User: How can a binder grip a surface made largely of small side chains, with a few leucines, a histidine and exposed backbone? The target is succinate dehydrogenase assembly factor 2 from uncultured Litoreibacter sp.

Target: MREEPRHDEPRETRVRRLKLRSMRRGIKEMDLILGGFAAAGLDGLSDADLALYDEMLSENDHDMYAWASGQAAAPDRFAALMAHVVATGGALKR

Starting minibinder: MSAFERRARELERRVRILEAAVDAPPDGGPLLMSSVRILLNQVDSTQAEAEAAGAATPEMRRTFRAMRRRLRRMRRRLERAAQ

Predicted structure:
């Protein structure tokens, strides 16, 4: 048996982990936006965009809320991803 | 304000944020195209539900048409950029 197993994260495992991270935010507004997106939207991202989403989740929640609400521009590397999150985040209230 | 009016306003906000991203520097074209398709579907389904409920006003119909025009323009721009 190898002493150090290979630590490859299969796509399905990564998606599940990112769904959990999306729902455990420091402010309620980000729980709703990211959790709403993640429920159905993460499966549609490329591997590169999943990695970018993982990186974006390390940002400050108040900064991300300012981006998602349109109060501030997202950094260029996150702009397309955040716009996508907003487009698919949170169900429209009936 | 009706539930459908709130949904239309929220969709309009999402279109505005997407539009800013489409107008910004490159990269993310496939992701932005996916966003455009999603919002077009949401605009169409929201209007269909409002019409079925008898709740669509002339103002709401104008708002839905304007959002579709903006989204179609974004799609054309993204298609050209993908050449």

Expert: Such a surface offers nonpolar contact and hydrogen bonds, and the binder approaches it with two helices. All structures and binding outcomes here are computed, not measured. Each trial makes a swap in the template, the best binder so far.

User: What does L11W do in helix 1?

Expert: Predicted binding is about the same. Leucine rests against target L92, whereas tryptophan finds no steady partner, suggesting that this contact is dispensable.

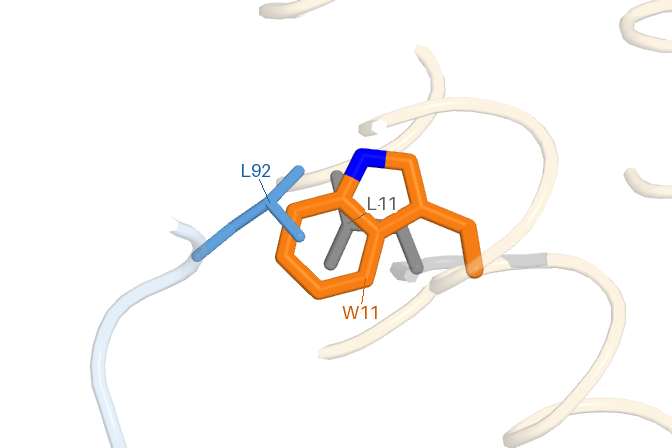
L11W beside target L92, with the old side chain gray, the new one orange and target residues blue. Dashes in these pictures mark polar contacts in a single prediction; the text counts only contacts that most of the models share.

User: And L31A in helix 2?

Expert: It is predicted to destabilize the complex greatly. Leucine lies against target L81 and H84; with alanine, the binder cannot be placed reliably. A methyl group probably leaves too much space unfilled.

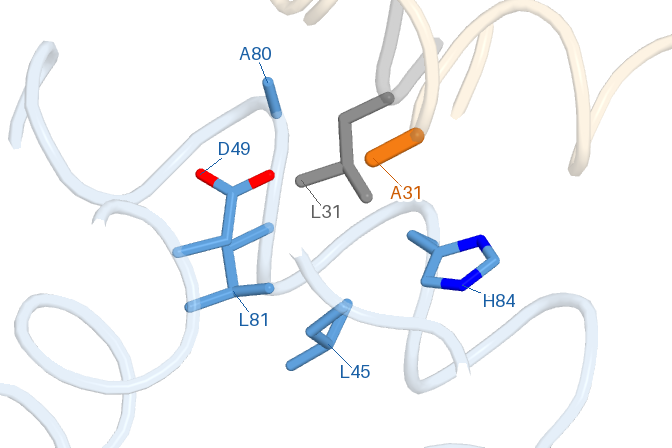
L31A with target L45, D49, A80, L81 and H84.

User: What about I17Q in helix 1?

Expert: Predicted binding is weaker. Glutamine keeps contact with target V86 and hydrogen-bonds to the backbone of W67 and A68, but loses A83. Those bonds apparently cannot replace isoleucine's nonpolar fit.

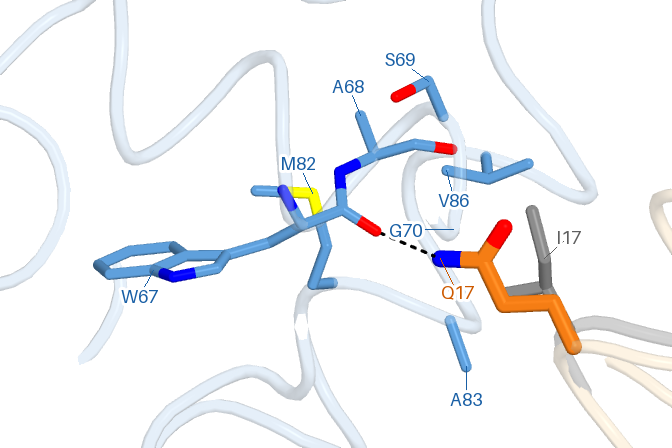
I17Q with target residues including W67, A68, A83 and V86.

User: How does S34K fare in helix 2?

Expert: It is predicted to stabilize the complex and joins the template. Serine only grazes target H84, while the longer lysine lies against it, plausibly covering more of the ring. Binder A21 also gains contact with target A79.

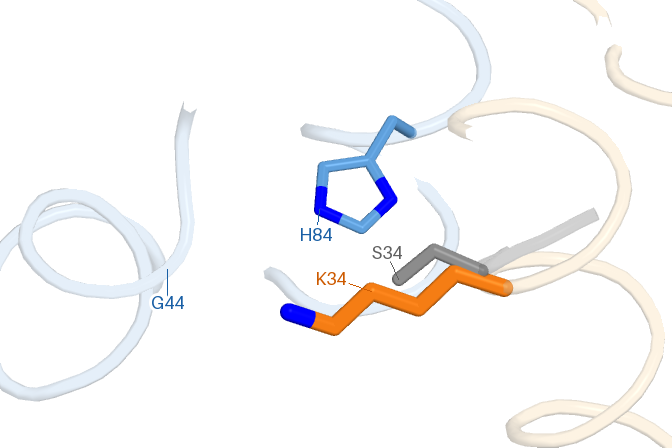
S34K with target G44 and H84.

User: What happens with I17S?

Expert: Predicted binding weakens. Isoleucine in this template contacts target S69, G70, A83 and V86; serine merely brushes V86. Binder R13 also loses its hydrogen bond to the target's A68 backbone. Both polar replacements point to a need for nonpolar bulk.

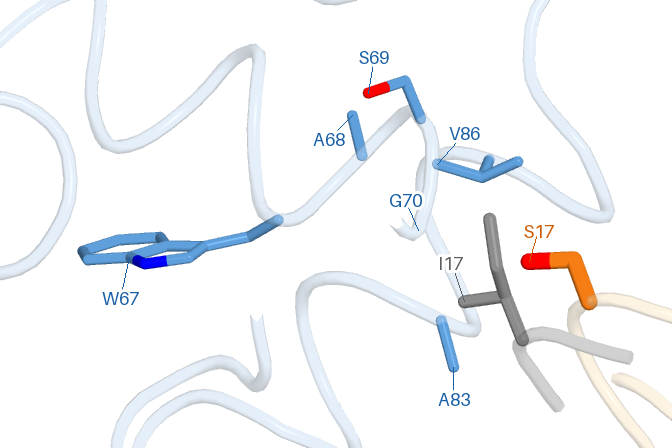
I17S with target residues including S69, G70, A83 and V86.

User: And L39M in helix 2?

Expert: Predicted binding holds level, so leucine stays. Either nonpolar side chain covers target A87, whose backbone exchanges a hydrogen bond from binder R14 for one from Q42.

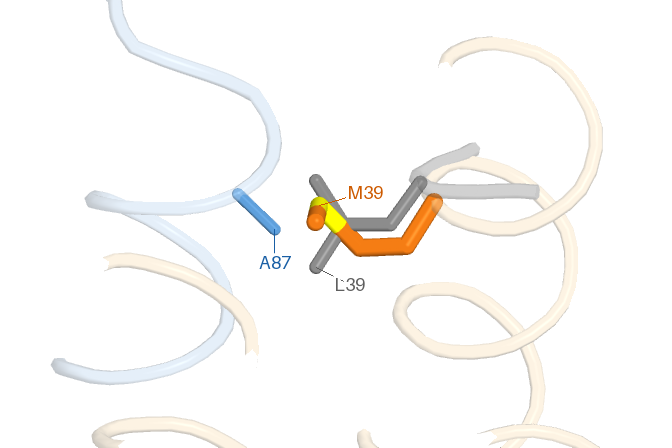
L39M beside target A87.

User: What does Q42K do, a turn further along?

Expert: Predicted binding is stronger, and the template now carries K42 alongside K34. Glutamine skims target A87, whereas lysine settles against T88. Binder A3 gains target R94, while binder A21 and I38 lose target A79 and T88. Lysine's hydrocarbon stretch may supply the benefit, since no salt bridge appears.

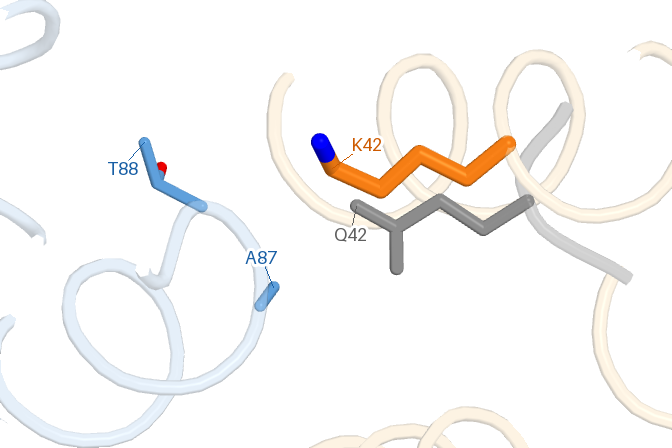
Q42K with target A87 and T88.

User: How about R7A in helix 1?

Expert: The complex is predicted to be about as stable. Arginine leans on target L92 and K93, which alanine hardly reaches, so these contacts near the target's end seem to add little.

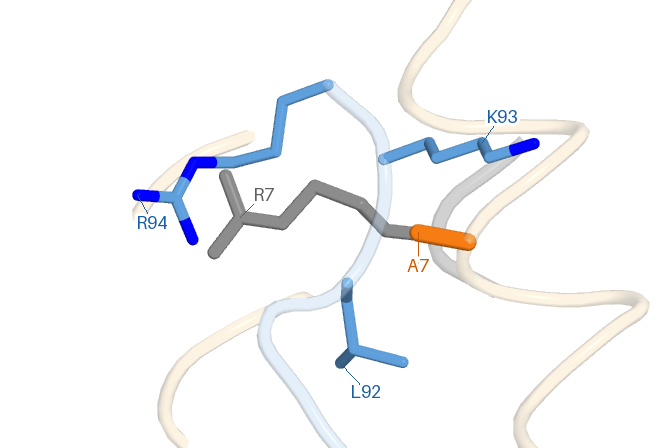
R7A with target L92, K93 and R94.

User: And S35H in helix 2?

Expert: Predicted binding is far weaker. Serine hydrogen-bonds to target H84, but histidine leaves the binder without a dependable placement. Its ring is probably too large for the space.

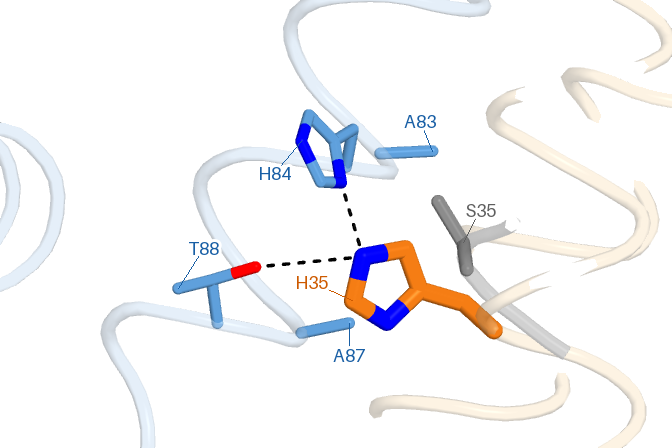
S35H with target A83, H84, A87 and T88.

User: What about G28S in the binder's loop?

Expert: It is predicted to destabilize the complex. Both residues only brush target A80, so contacts do not explain this. The loop may need a backbone shape that glycine adopts more easily.

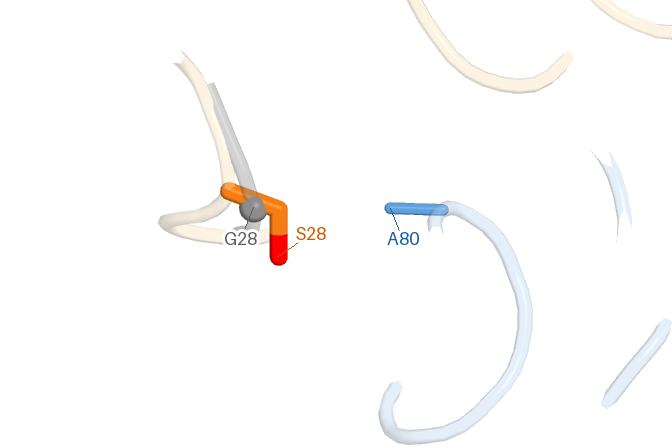
G28S beside target A80.

User: What does L31A do on the present template?

Expert: Predicted binding is again much weaker. Alanine loses target L81 and scarcely reaches H84, and binder R14 loses its hydrogen bond to the target's A87 backbone. The added lysines do not compensate.

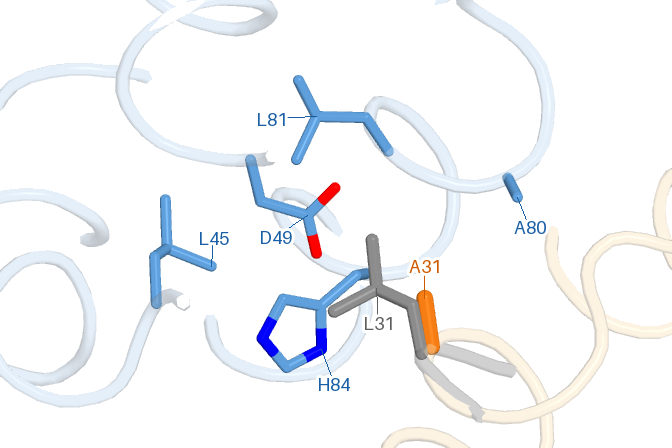
L31A with target L45, D49, A80, L81 and H84.

User: And K34P?

Expert: Predicted binding is essentially unchanged, and lysine stays. Proline gives up a hydrogen bond to the target's G44 backbone and most contact with H84. Meanwhile binder L31 gains target L45 and D49, which may offset the loss.

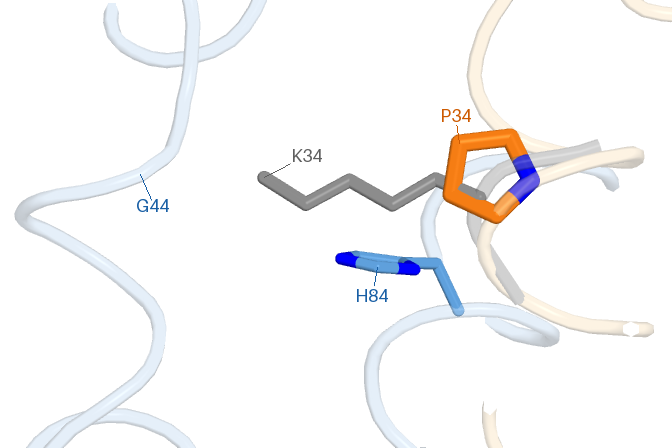
K34P with target G44 and H84.

User: How does L31Q fare?

Expert: The swap is predicted to destabilize the complex severely. Glutamine still contacts target H84 and even hydrogen-bonds to it, but loses L81, while binder K34 loses its bond to target G44. Similar size seems insufficient without nonpolar character.

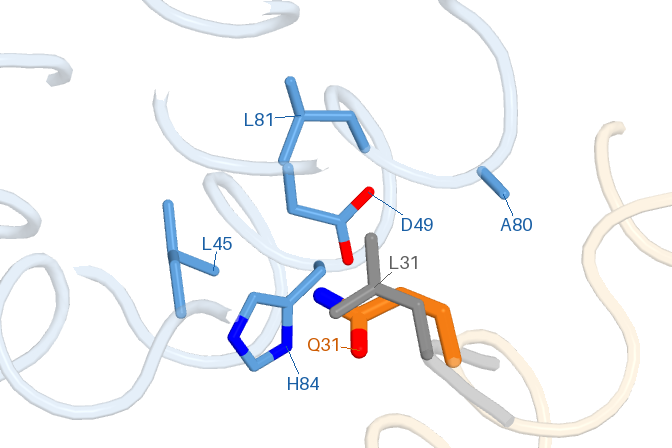
L31Q with target L45, D49, A80, L81 and H84.

User: What about reversing a charge in helix 1 with R14E?

Expert: Predicted binding stays much the same. Glutamate keeps contact with target V86 but loses arginine's hydrogen bonds to the backbone of A87, T88 and G90. New contacts from binder R13, L18 and A21 to target S69, A83 and A79, respectively, may compensate.

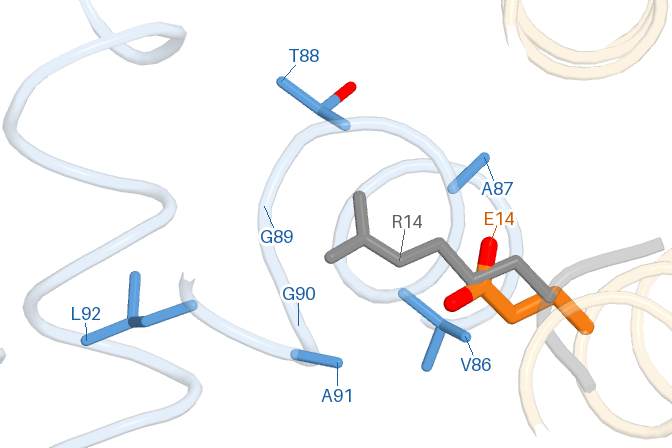
R14E with target residues V86 through L92.

User: And R6I in the same helix?

Expert: No real change in binding is predicted. Arginine only grazes target R94 and isoleucine makes no lasting contact, so there seems little to lose.

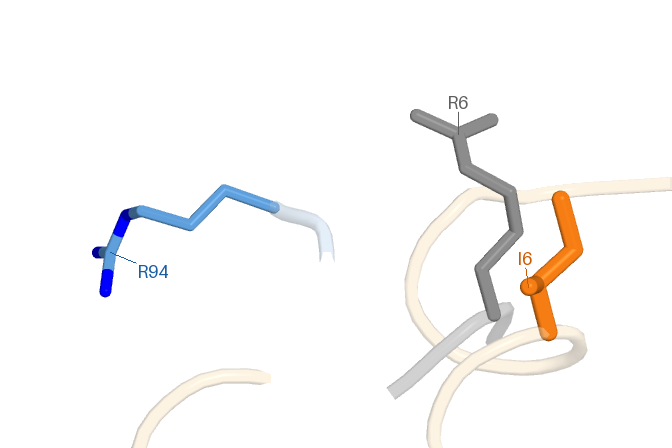
R6I beside target R94.

User: What does L18I do, further along that helix?

Expert: Predicted binding is weaker. Leucine hardly meets target A83, while isoleucine sits against both A83 and A87, so the added contacts do not explain the outcome. Branching close to the backbone may suit this helical position less well.

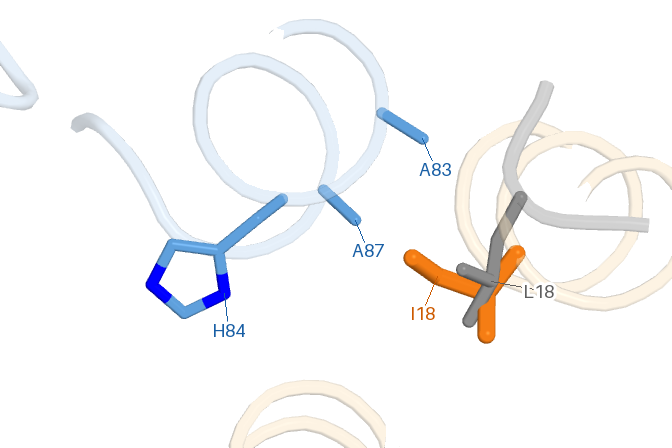
L18I with target A83, H84 and A87.

User: And the same swap in helix 2, L32I?

Expert: Predicted stability is comparable, so leucine remains. Both isomers rest on target A80, which appears to accept either shape.

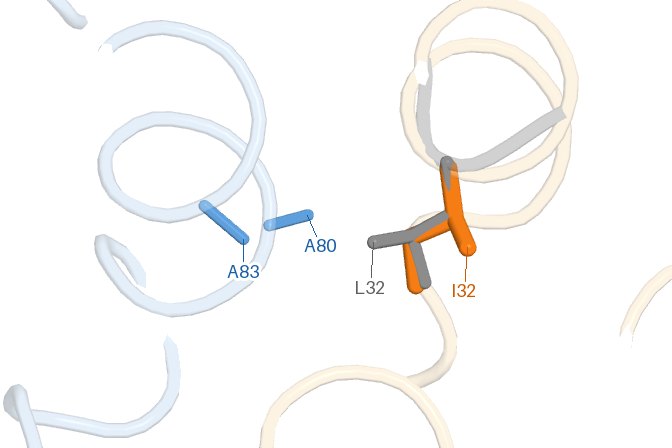
L32I with target A80 and A83.

User: What happens with L31H?

Expert: Binding is predicted to be far weaker. Histidine keeps target H84 and hydrogen-bonds to D49, but loses L81, and binder R14 lets go of target A87. As with glutamine, a polar bond seems a poor exchange for leucine's hydrophobic contact.

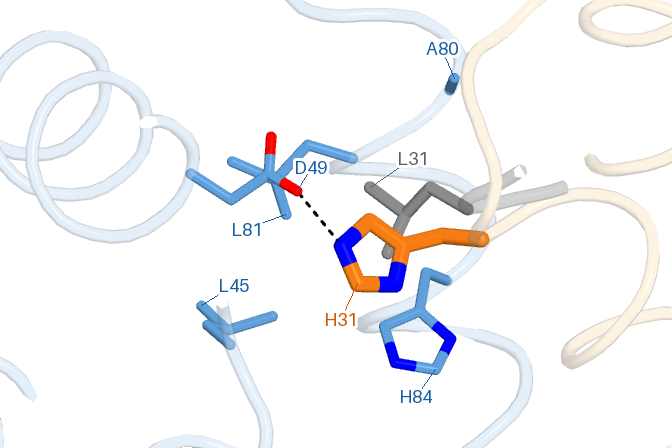
L31H with target L45, D49, A80, L81 and H84.

User: And G28F?

Expert: It is predicted to destabilize the complex. Glycine lightly touches target A80, and phenylalanine finds no steady contact. Since serine also does worse here, loop geometry is a plausible cause.

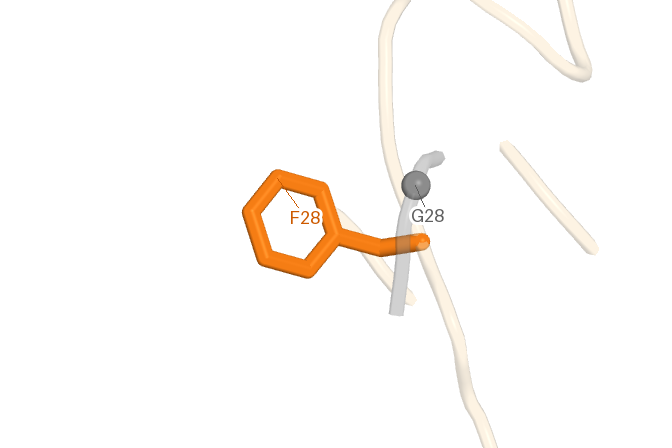
G28F, with the old binder laid onto the new pose and no target residue close enough to draw.

User: Which design comes out best overall?

Expert: The template carrying S34K and Q42K. Its predicted binding is far stronger than the starting design's, and its interface is modelled with confidence.

Final sequence: MSAFERRARELERRVRILEAAVDAPPDGGPLLMKSVRILLNKVDSTQAEAEAAGAATPEMRRTFRAMRRRLRRMRRRLERAAQ

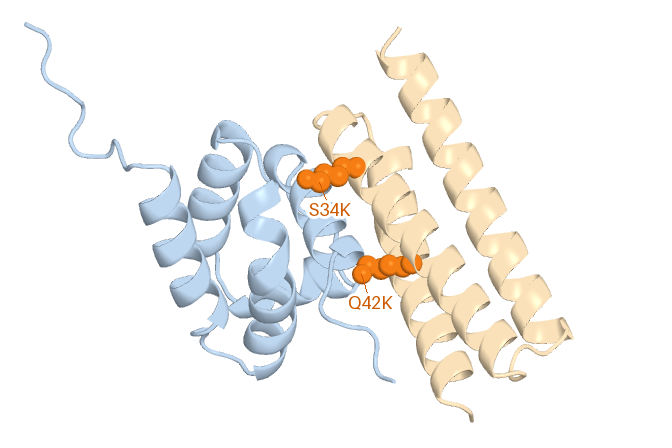
The whole final complex, with the target pale blue, the binder pale orange and the changed side chains as orange spheres.

User: So what does this target want from a binder?

Expert: The predictions favor a close fit around target L81 and H84. That means leucine at binder position 31, where alanine, glutamine and histidine all cost heavily, and a small hydrogen-bonding serine at 35 rather than histidine. They also favor nonpolar isoleucine at 17 against target V86, leucine over isoleucine at 18, and glycine at loop position 28.

Lysines at binder positions 34 and 42, against target H84 and T88, strengthen predicted binding, although proline does about as well at 34. Binder positions 32 and 39 accept the similar nonpolar residues tried, while 6, 7, 11 and 14 each tolerate a quite different side chain. The changes to avoid are crowding position 35, replacing G28, and trading nonpolar contact at 17 or 31 for smaller or polar side chains, even ones that add hydrogen bonds.